# A nanobody against a Nocardia carrier domain

The target, a carrier domain-containing protein from Nocardia, presents a site where greasy and charged chemistry lie side by side. Leucine and methionine side chains share a helix with serines and acidic residues, and the neighbouring loops add isoleucine, aspartate and arginine. A binder has to cover the hydrophobic surface without stranding the polar groups away from water or a partner.

Target sequence: MTEHYGLTGTGPHTVDIDDSEAVLSVIEDQLGVGRPRPDLRMTDSIRDDIDLDSLSMMEALTRVEDEYRIELIDNPEIGEVVTVADLVALIQRVYRAAHPGSAGAEENS

Starting nanobody sequence: QLQLVESGGGLVQAGGSMRLSCAASRNIDNTLMGWHRQAPGKQRELVAKIEGDTTDYADSVKGRFTISRDNTKNTVYLQMNSLKVEDTAVYYCAFDADDPWKLYWGQGTQVTVSS

Computed backbone of the complex, before any changes:
């Protein structure tokens, strides 16, 4: 399955949330605002492997919230995130909860 | 456990100056501290940070704002000069916990810059 098809809209409503690498790329983009864009691996530890302080991380998270129109900072599950993969999974879960119509736009009914 | 108390905000004319203070309830030596701000309808942005003697600033405030600290008073300061209407925001002091997801931060202090 090619992940590039269907990317015709550029608004906040055109998101391929099921593509974990696309979510990772958004995280890299937001971490790279005002600094060199990082090259993250899903196995990277947020605490130990990302050269980014907590103040800069909080700012990047607010940009991710805006990109996906979700709330992450006040979500108690954020404190359980250890790896980049954990963050991607949390974003995916929160996005699906916040945008149920997008997840339910399948052709089953 | 940790409490942060911001003070010093208020109303100021464009071109004026203002100093914000953030008093911490525990030792801040070698601790990353800083200021974020959020204007109405805008994203929260990092304004300035300090860790040890190292400081860093957002491009929009560089040359106008100065972050400093007094470890004997457990207090971080943000000196804001040459204020612009665009600097109008709620300013939040932040203090790094040992966990990247747990920042200690206050209720914020309103800064309003009038033309």
């Amino acid at each position: 399955m090619t992940e590039h098809y269907g990317l015709t809209g550029t608004g906040p409503h055109t998101v391929d949330i099921d593509d974990s690498e696309a979510v990772l790329s958004v995280i890299e983009d937001q971490l790279g605002v005002g600094r060199p864009r990082p090259d993250l691996r899903m196995t990277d530890s947020i605490r130990d492997d990302i050269d980014l302080d907590s103040l800069s991380m909080m700012e990047a998270l607010t940009r991710v919230e805006d990109e996906y129109r979700i709330e992450l900072i006040d979500n108690p599950e954020i404190g359980e995130v250890v790896t980049v993969a954990d963050l991607v999974a949390l974003i995916q879960r929160v996005y699906r909860a916040a945008h149920p119509g997008s997840a339910g736009a399948e052709e089953n009914s | 456990q940790l409490q942060l108390v911001e003070s010093g905000g208020g109303l100021v004319q464009a071109g004026g100056s203002m100093r914000l203070s953030c008093a911490a309830s525990r030792n801040i030596d070698n601790t990353l501290m800083g200021w974020h701000r959020q204007a109405p309808g805008k994203q929260r942005e990092l304004v300035a940070k300090i860790e040890g003697d190292t400081t860093d600033y957002a491009d929009s405030v560089k040359g106008r704002f100065t972050i400093s600290r007094d470890n004997t008073k457990n207090t971080v300061y943000l000196q804001m000069n040459s204020l612009k209407v665009e600097d109008t925001a709620v300013y939040y002091c932040a203090f790094d916990a040992d966990d990247p997801w747990k920042l200690y931060w206050g209720q914020g202090t309103q800064v309003t810059v009038s033309s």

All structures and effects reported here came from a structural model, and are plausible predictions that no experiment has checked. Residues are numbered sequentially along each chain, without an antibody numbering scheme. Each design was built on and compared with the baseline, meaning the best design up to that point.

## CDR1 and CDR3 around target Leu55

The first design carried Gly34Tyr in CDR1, where the glycine had only grazed target Leu55. It was predicted to bind more weakly than the starting nanobody. No reliable pose emerged, but a glycine this close to the target probably left too little room for an aromatic ring.

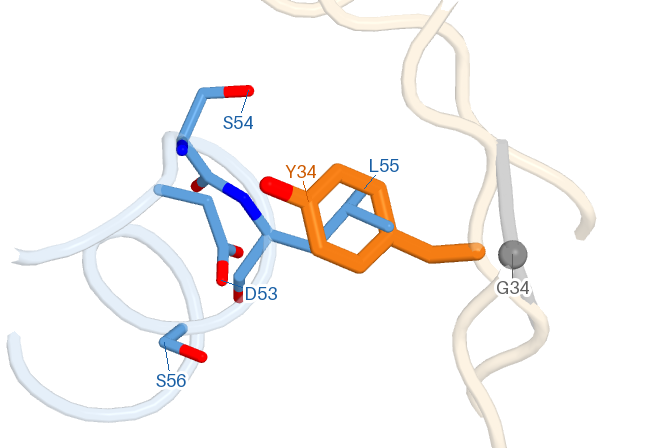
Gly34Tyr laid onto the baseline pose, with the old residue in gray, the new side chain in orange and target Asp53, Ser54, Leu55 and Ser56 in blue. These views use one predicted model apiece and draw its polar contacts as dashes; the text goes by what most predictions agree on, which may be fewer bonds.

Leu32Arg replaced a CDR1 leucine that rested against target Asp53 and Leu55. Predicted binding weakened, and the complex could not be placed with confidence. Although arginine could in principle have paired with the aspartate, hydrophobic cover for target Leu55 may have mattered more.

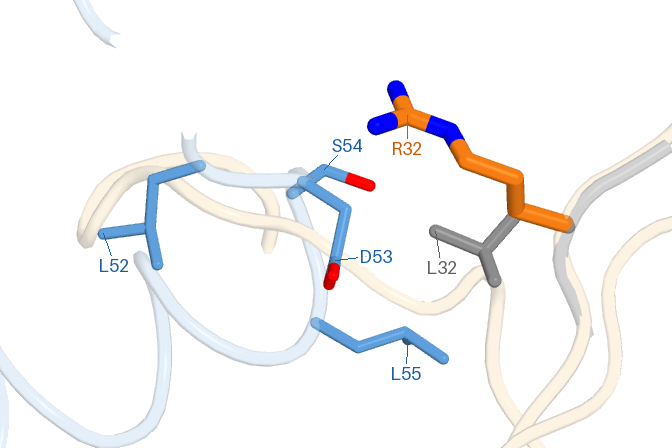
Leu32Arg laid onto the baseline pose, beside target Leu52, Asp53, Ser54 and Leu55.

Leu32Trp changed the same leucine, together with Asp98Phe in CDR3, where the aspartate had brushed target Arg47. This design was also predicted to bind more weakly, and it had no dependable pose. Tryptophan may have been too bulky for the leucine's place, though either mutation could have been responsible.

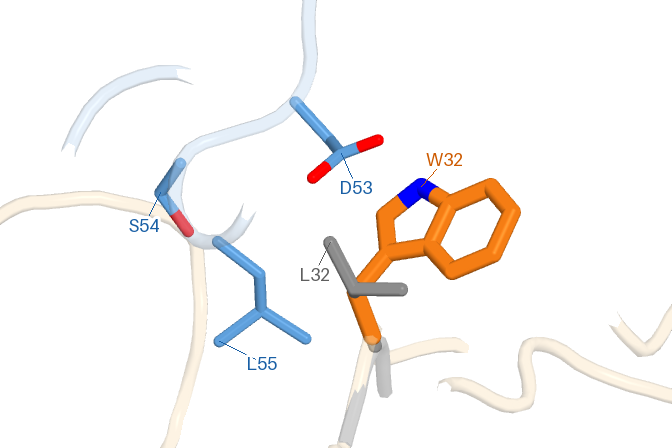
Leu32Trp laid onto the baseline pose, near target Asp53, Ser54 and Leu55.

Asp99Gly and Leu103Val came together in CDR3. The aspartate had made no lasting contact, while the leucine lay against target Ser54, Leu55 and Met58. The pair was predicted to bind more tightly and became the baseline. Gly99 stayed clear of the target, Val103 kept the leucine's partners, and binder Trp101 gained contact with target Met58. The shorter valine may have let the loop settle closer, or removing an acid may have helped against an acidic target; the two effects were not separated.

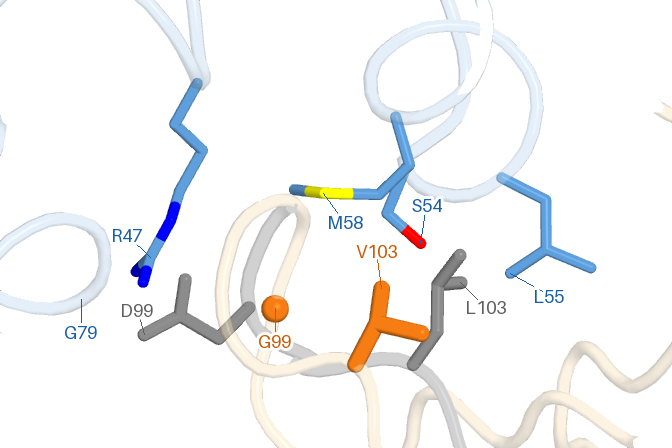
Leu103Val and Asp99Gly with target Arg47, Ser54, Leu55, Met58 and Gly79.

The next design combined Leu32Asp, at the leucine touching target Asp53 and Leu55, with Asp96Asn, at a CDR3 aspartate that touched and hydrogen-bonded to target Ser54. Binding was predicted to be far weaker, and no trustworthy pose was found. A new carboxylate beside target Asp53 would probably be repelled, and a neutral amide might hold the serine less firmly.

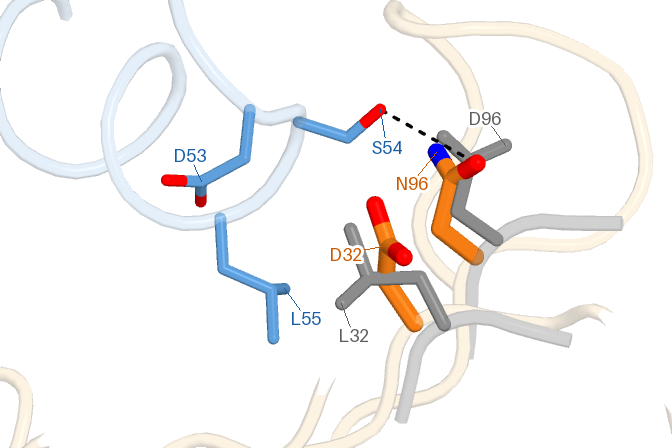
Leu32Asp and Asp96Asn with target Asp53, Ser54 and Leu55.

Leu32Val and Val103Pro altered two binder residues that both touched target Leu55, the latter also meeting Ser54 and Met58. The design was predicted to bind much more weakly. Without a reliable pose the cause remained open: valine may have fallen short at position 32, or proline may have distorted the CDR3 backbone.

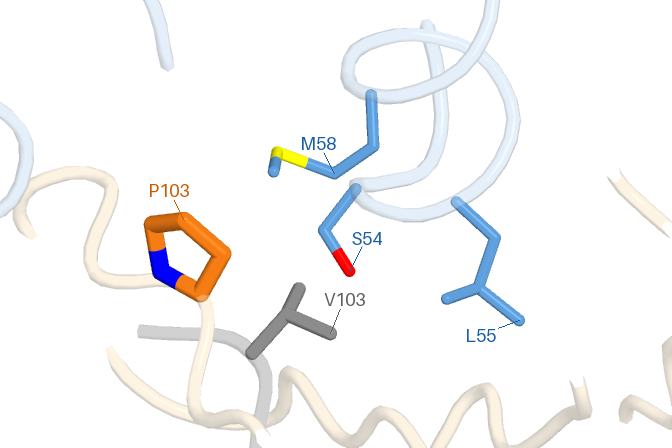
Val103Pro with target Ser54, Leu55 and Met58.

Gly34Trp returned to the CDR1 glycine at the edge of target Leu55. Predicted binding fell sharply, and the model found no convincing arrangement. Both aromatic residues had now been tested alone here, and the larger fared worse, consistent with a shortage of space.

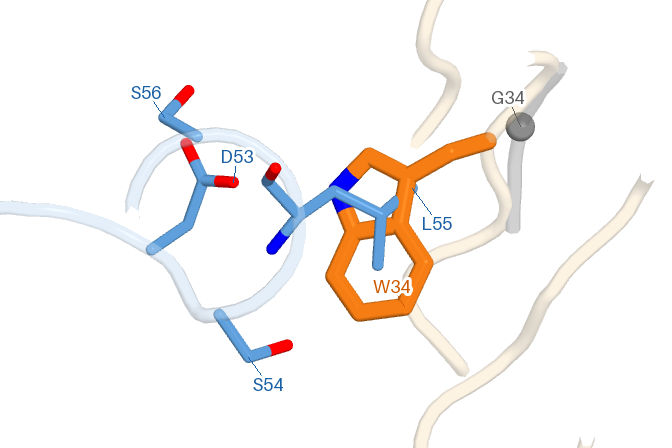
Gly34Trp laid onto the baseline pose, beside target Asp53, Ser54, Leu55 and Ser56.

## The CDR3 turn beside target Arg47

Asp98Asn and Gly99Ile changed an aspartate that lightly touched target Arg47 and a glycine with no steady partner. The design was predicted to bind about as tightly as the baseline, which was kept. Asn98 formed a hydrogen bond to target Arg47, while Ile99 found nothing to hold. The contacts did not explain why the added bond brought no net gain.

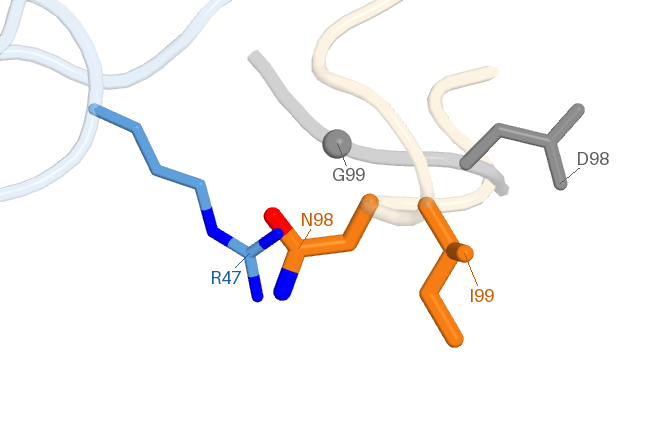
Asp98Asn and Gly99Ile with target Arg47.

Pro100Gly removed a CDR3 proline that leaned on target Arg47. This single mutation was predicted to tighten binding and was carried forward. Gly100 only skimmed target Arg47 and Ser54, while Gln43 in the binder framework gained a hydrogen bond to target Asp66. Since local contact diminished, the benefit may have come from freeing the backbone from the proline ring and letting the nanobody seat differently.

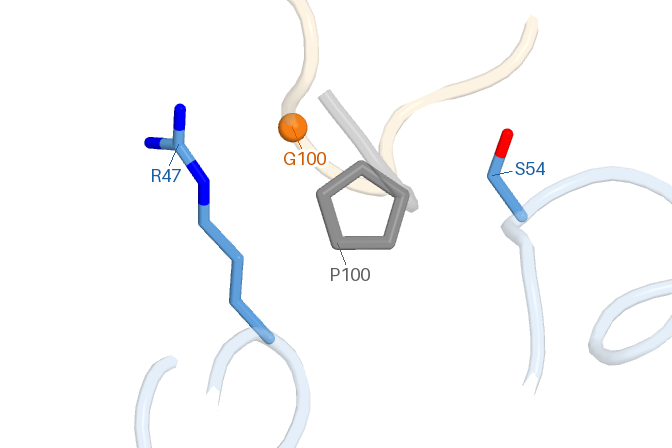
Pro100Gly with target Arg47 and Ser54.

## Target Asp53, Ser54 and the adjoining helix

Leu32Ile was paired with Lys49Asn in CDR2. The leucine had covered target Asp53 and Leu55, and the lysine had lain against Asp53, forming a salt bridge with it and a hydrogen bond to target Ser56. The result was predicted to bind far more weakly and lacked a credible pose. Short, neutral asparagine could not replace the salt bridge, although the branching of isoleucine may also have hurt.

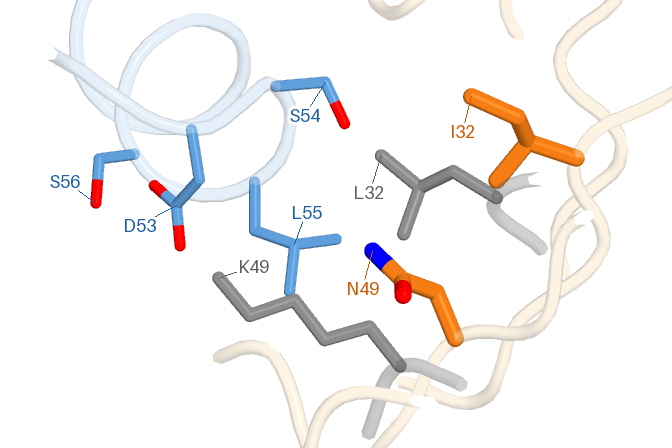
Lys49Asn and Leu32Ile with target Asp53, Ser54, Leu55 and Ser56.

Leu32Lys and Asp96Lys put positive charges in place of the leucine beside target Leu55 and the aspartate bonded to target Ser54. Much weaker binding was predicted, with no settled pose. The target's overall acidity apparently did not compensate for disturbing a hydrophobic contact and a hydrogen-bond acceptor together.

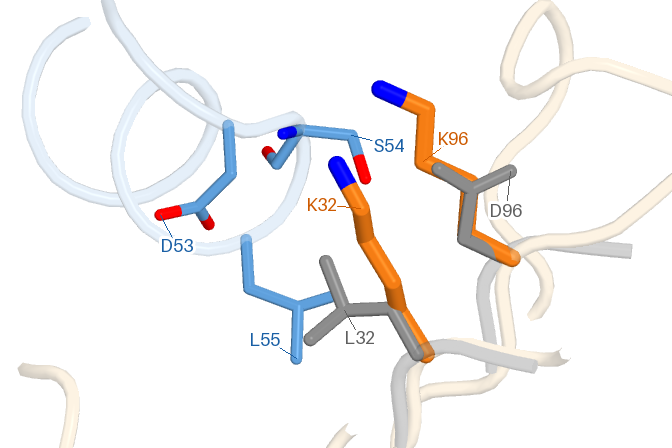
Leu32Lys and Asp96Lys laid onto the baseline pose, near target Asp53, Ser54 and Leu55.

In CDR3, Gly100Leu enlarged a residue that skimmed target Arg47 and Ser54, while Val103Ala trimmed one that sat against target Ser54, Leu55 and Met58. The design was predicted to bind far more weakly. Leu100 reached target Met57, but Ala103 kept only a faint contact with Met58. Binder Arg44 lost its backbone hydrogen bond to target Thr62 and its contact with Ile73, and binder Glu45 moved away from the like charge of target Glu59. These distant changes suggested a shifted pose, which either mutation could have caused.

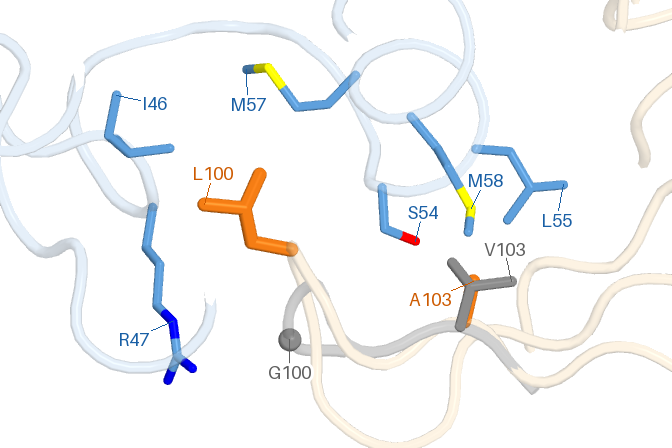
Gly100Leu and Val103Ala, with the old binder laid onto the new pose, beside target Ile46, Arg47, Ser54, Leu55, Met57 and Met58.

Asp96His changed only the aspartate that hydrogen-bonded to target Ser54. Predicted binding dropped steeply, and no pose could be trusted. This isolated the importance of position 96: with asparagine and lysine also appearing in poorer designs, a small carboxylate seemed the best fit.

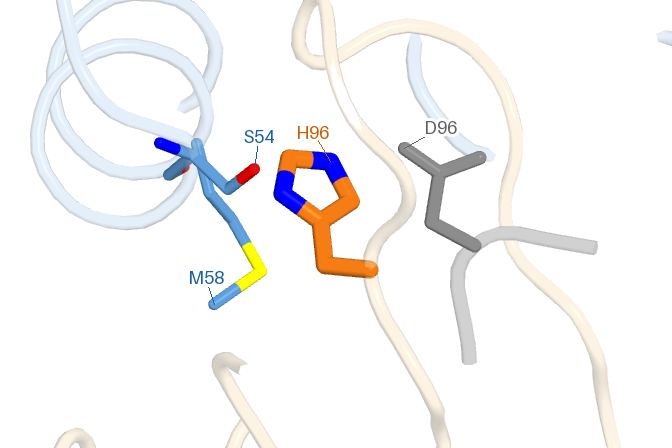
Asp96His with target Ser54 and Met58.

Leu32Ile appeared again, at the contact with target Asp53 and Leu55, now alongside Lys102His at a CDR3 lysine resting on target Gly79. This combination was predicted to bind much more weakly and gave no clear pose. The outcomes of both isoleucine designs suggested that shape mattered at position 32, but neither tested that mutation alone.

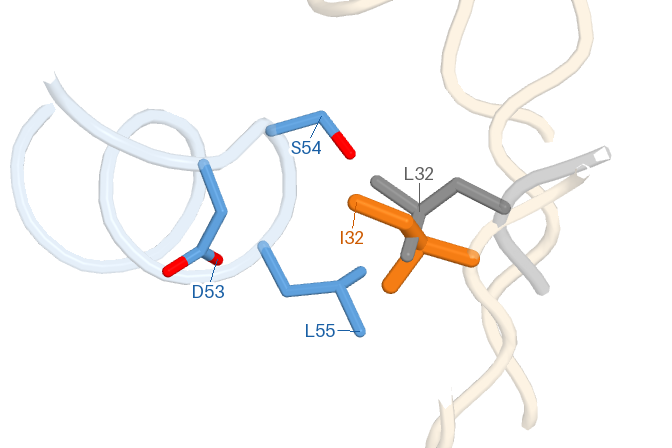
Leu32Ile with target Asp53, Ser54 and Leu55.

## The hydrophobic patch under CDR3 and its polar borders

Asp98Gly and Trp101Leu were made together. The aspartate had no steady contact in this baseline, whereas the tryptophan spread across target Ile46, Met57, Met58, Leu61, Ile78 and Val81 and hydrogen-bonded to the Val81 backbone. The design was predicted to bind more tightly, and both mutations entered the baseline.

Leu101 gave up target Met58 and Leu61, kept the other hydrophobic partners and added Ser54, while its backbone hydrogen-bonded to that of target Val81. The Gly98 backbone bonded to target Arg47. A smaller anchor and a more flexible turn may have fitted the surface with less strain, though neither mutation could be credited separately.

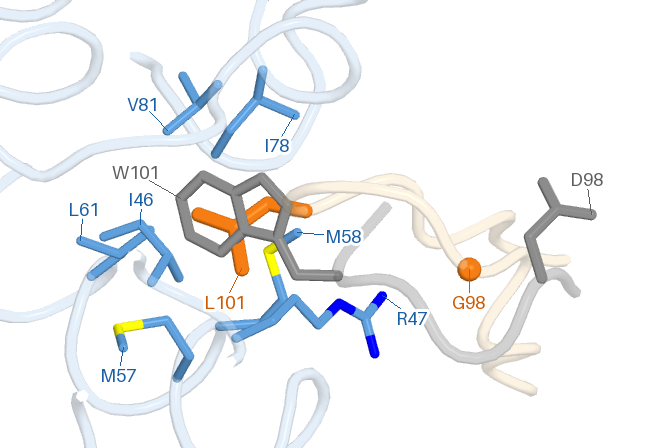
Trp101Leu and Asp98Gly with target Ile46, Arg47, Met57, Met58, Leu61, Ile78 and Val81.

Gly98Ala and Val103Gly changed the glycine bonded to target Arg47 and the valine against target Ser54, Leu55 and Met58. Binding was predicted to weaken greatly. Ala98 merely brushed the arginine, and Gly103 made no steady contact. Binder Asp96 also lost a salt bridge to target Arg47, and binder Leu46 lost contact with target Ser56. The design probably suffered both from a gap over the helix and from a loosened network around the arginine.

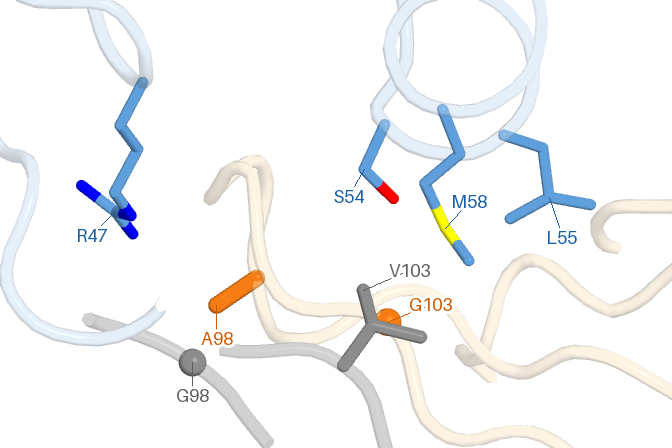
Val103Gly and Gly98Ala with target Arg47, Ser54, Leu55 and Met58.

Lys49Trp and Gly100Asp replaced the lysine that engaged target Asp53 and Ser56 and a glycine whose backbone now bonded to target Arg47. The design was predicted to bind far more weakly, with no reliable pose. Loss of the lysine's salt bridge was again a plausible cause, although aspartate may also have disfavoured the shape of the turn.

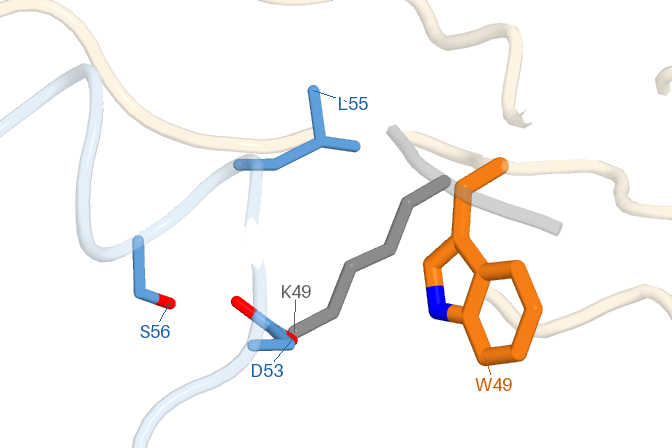
Lys49Trp with target Asp53, Leu55 and Ser56.

## The whole interface

The best design was the baseline established by Asp98Gly and Trp101Leu, which also retained Asp99Gly, Pro100Gly and Leu103Val. It was predicted to bind far more tightly than the starting nanobody, and its interface was modelled with confidence.

Final nanobody sequence: QLQLVESGGGLVQAGGSMRLSCAASRNIDNTLMGWHRQAPGKQRELVAKIEGDTTDYADSVKGRFTISRDNTKNTVYLQMNSLKVEDTAVYYCAFDAGGGLKVYWGQGTQVTVSS

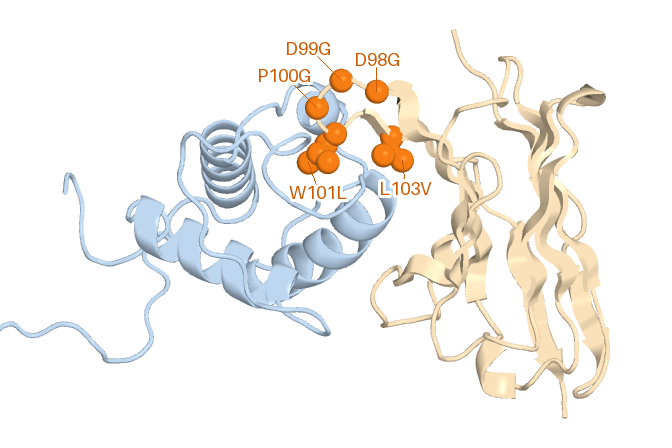
The whole final complex, with the target in pale blue, the binder in pale orange and the side chains that differ from the start as orange spheres.

The predictions favoured moderately sized aliphatic side chains over the target's hydrophobic surface: binder Leu32 against Leu55, Val103 against Leu55 and Met58, and Leu101 against Ile46, Met57, Ile78 and Val81. At the polar border they favoured binder Lys49 for target Asp53 and Ser56, and binder Asp96 for target Ser54 and Arg47. Glycines at binder positions 98 to 100 supplied backbone hydrogen bonds to that same arginine.

The framework also contributed, although it was never varied. Binder His36 and Leu46 met target Leu55, Gln43 bonded to target Asp66, Arg44 paired with target Asp74, and Trp105 covered target Met58.

Single mutations argued most directly against aromatic bulk at binder position 34, arginine at 32, histidine at 96 and proline at 100. Paired mutations suggested also avoiding other replacements of Leu32, Lys49 or Asp96, and proline or anything smaller than valine at 103. Overall, the predictions favoured a flexible CDR3 turn, compact hydrophobic anchors and charges placed beside specific partners.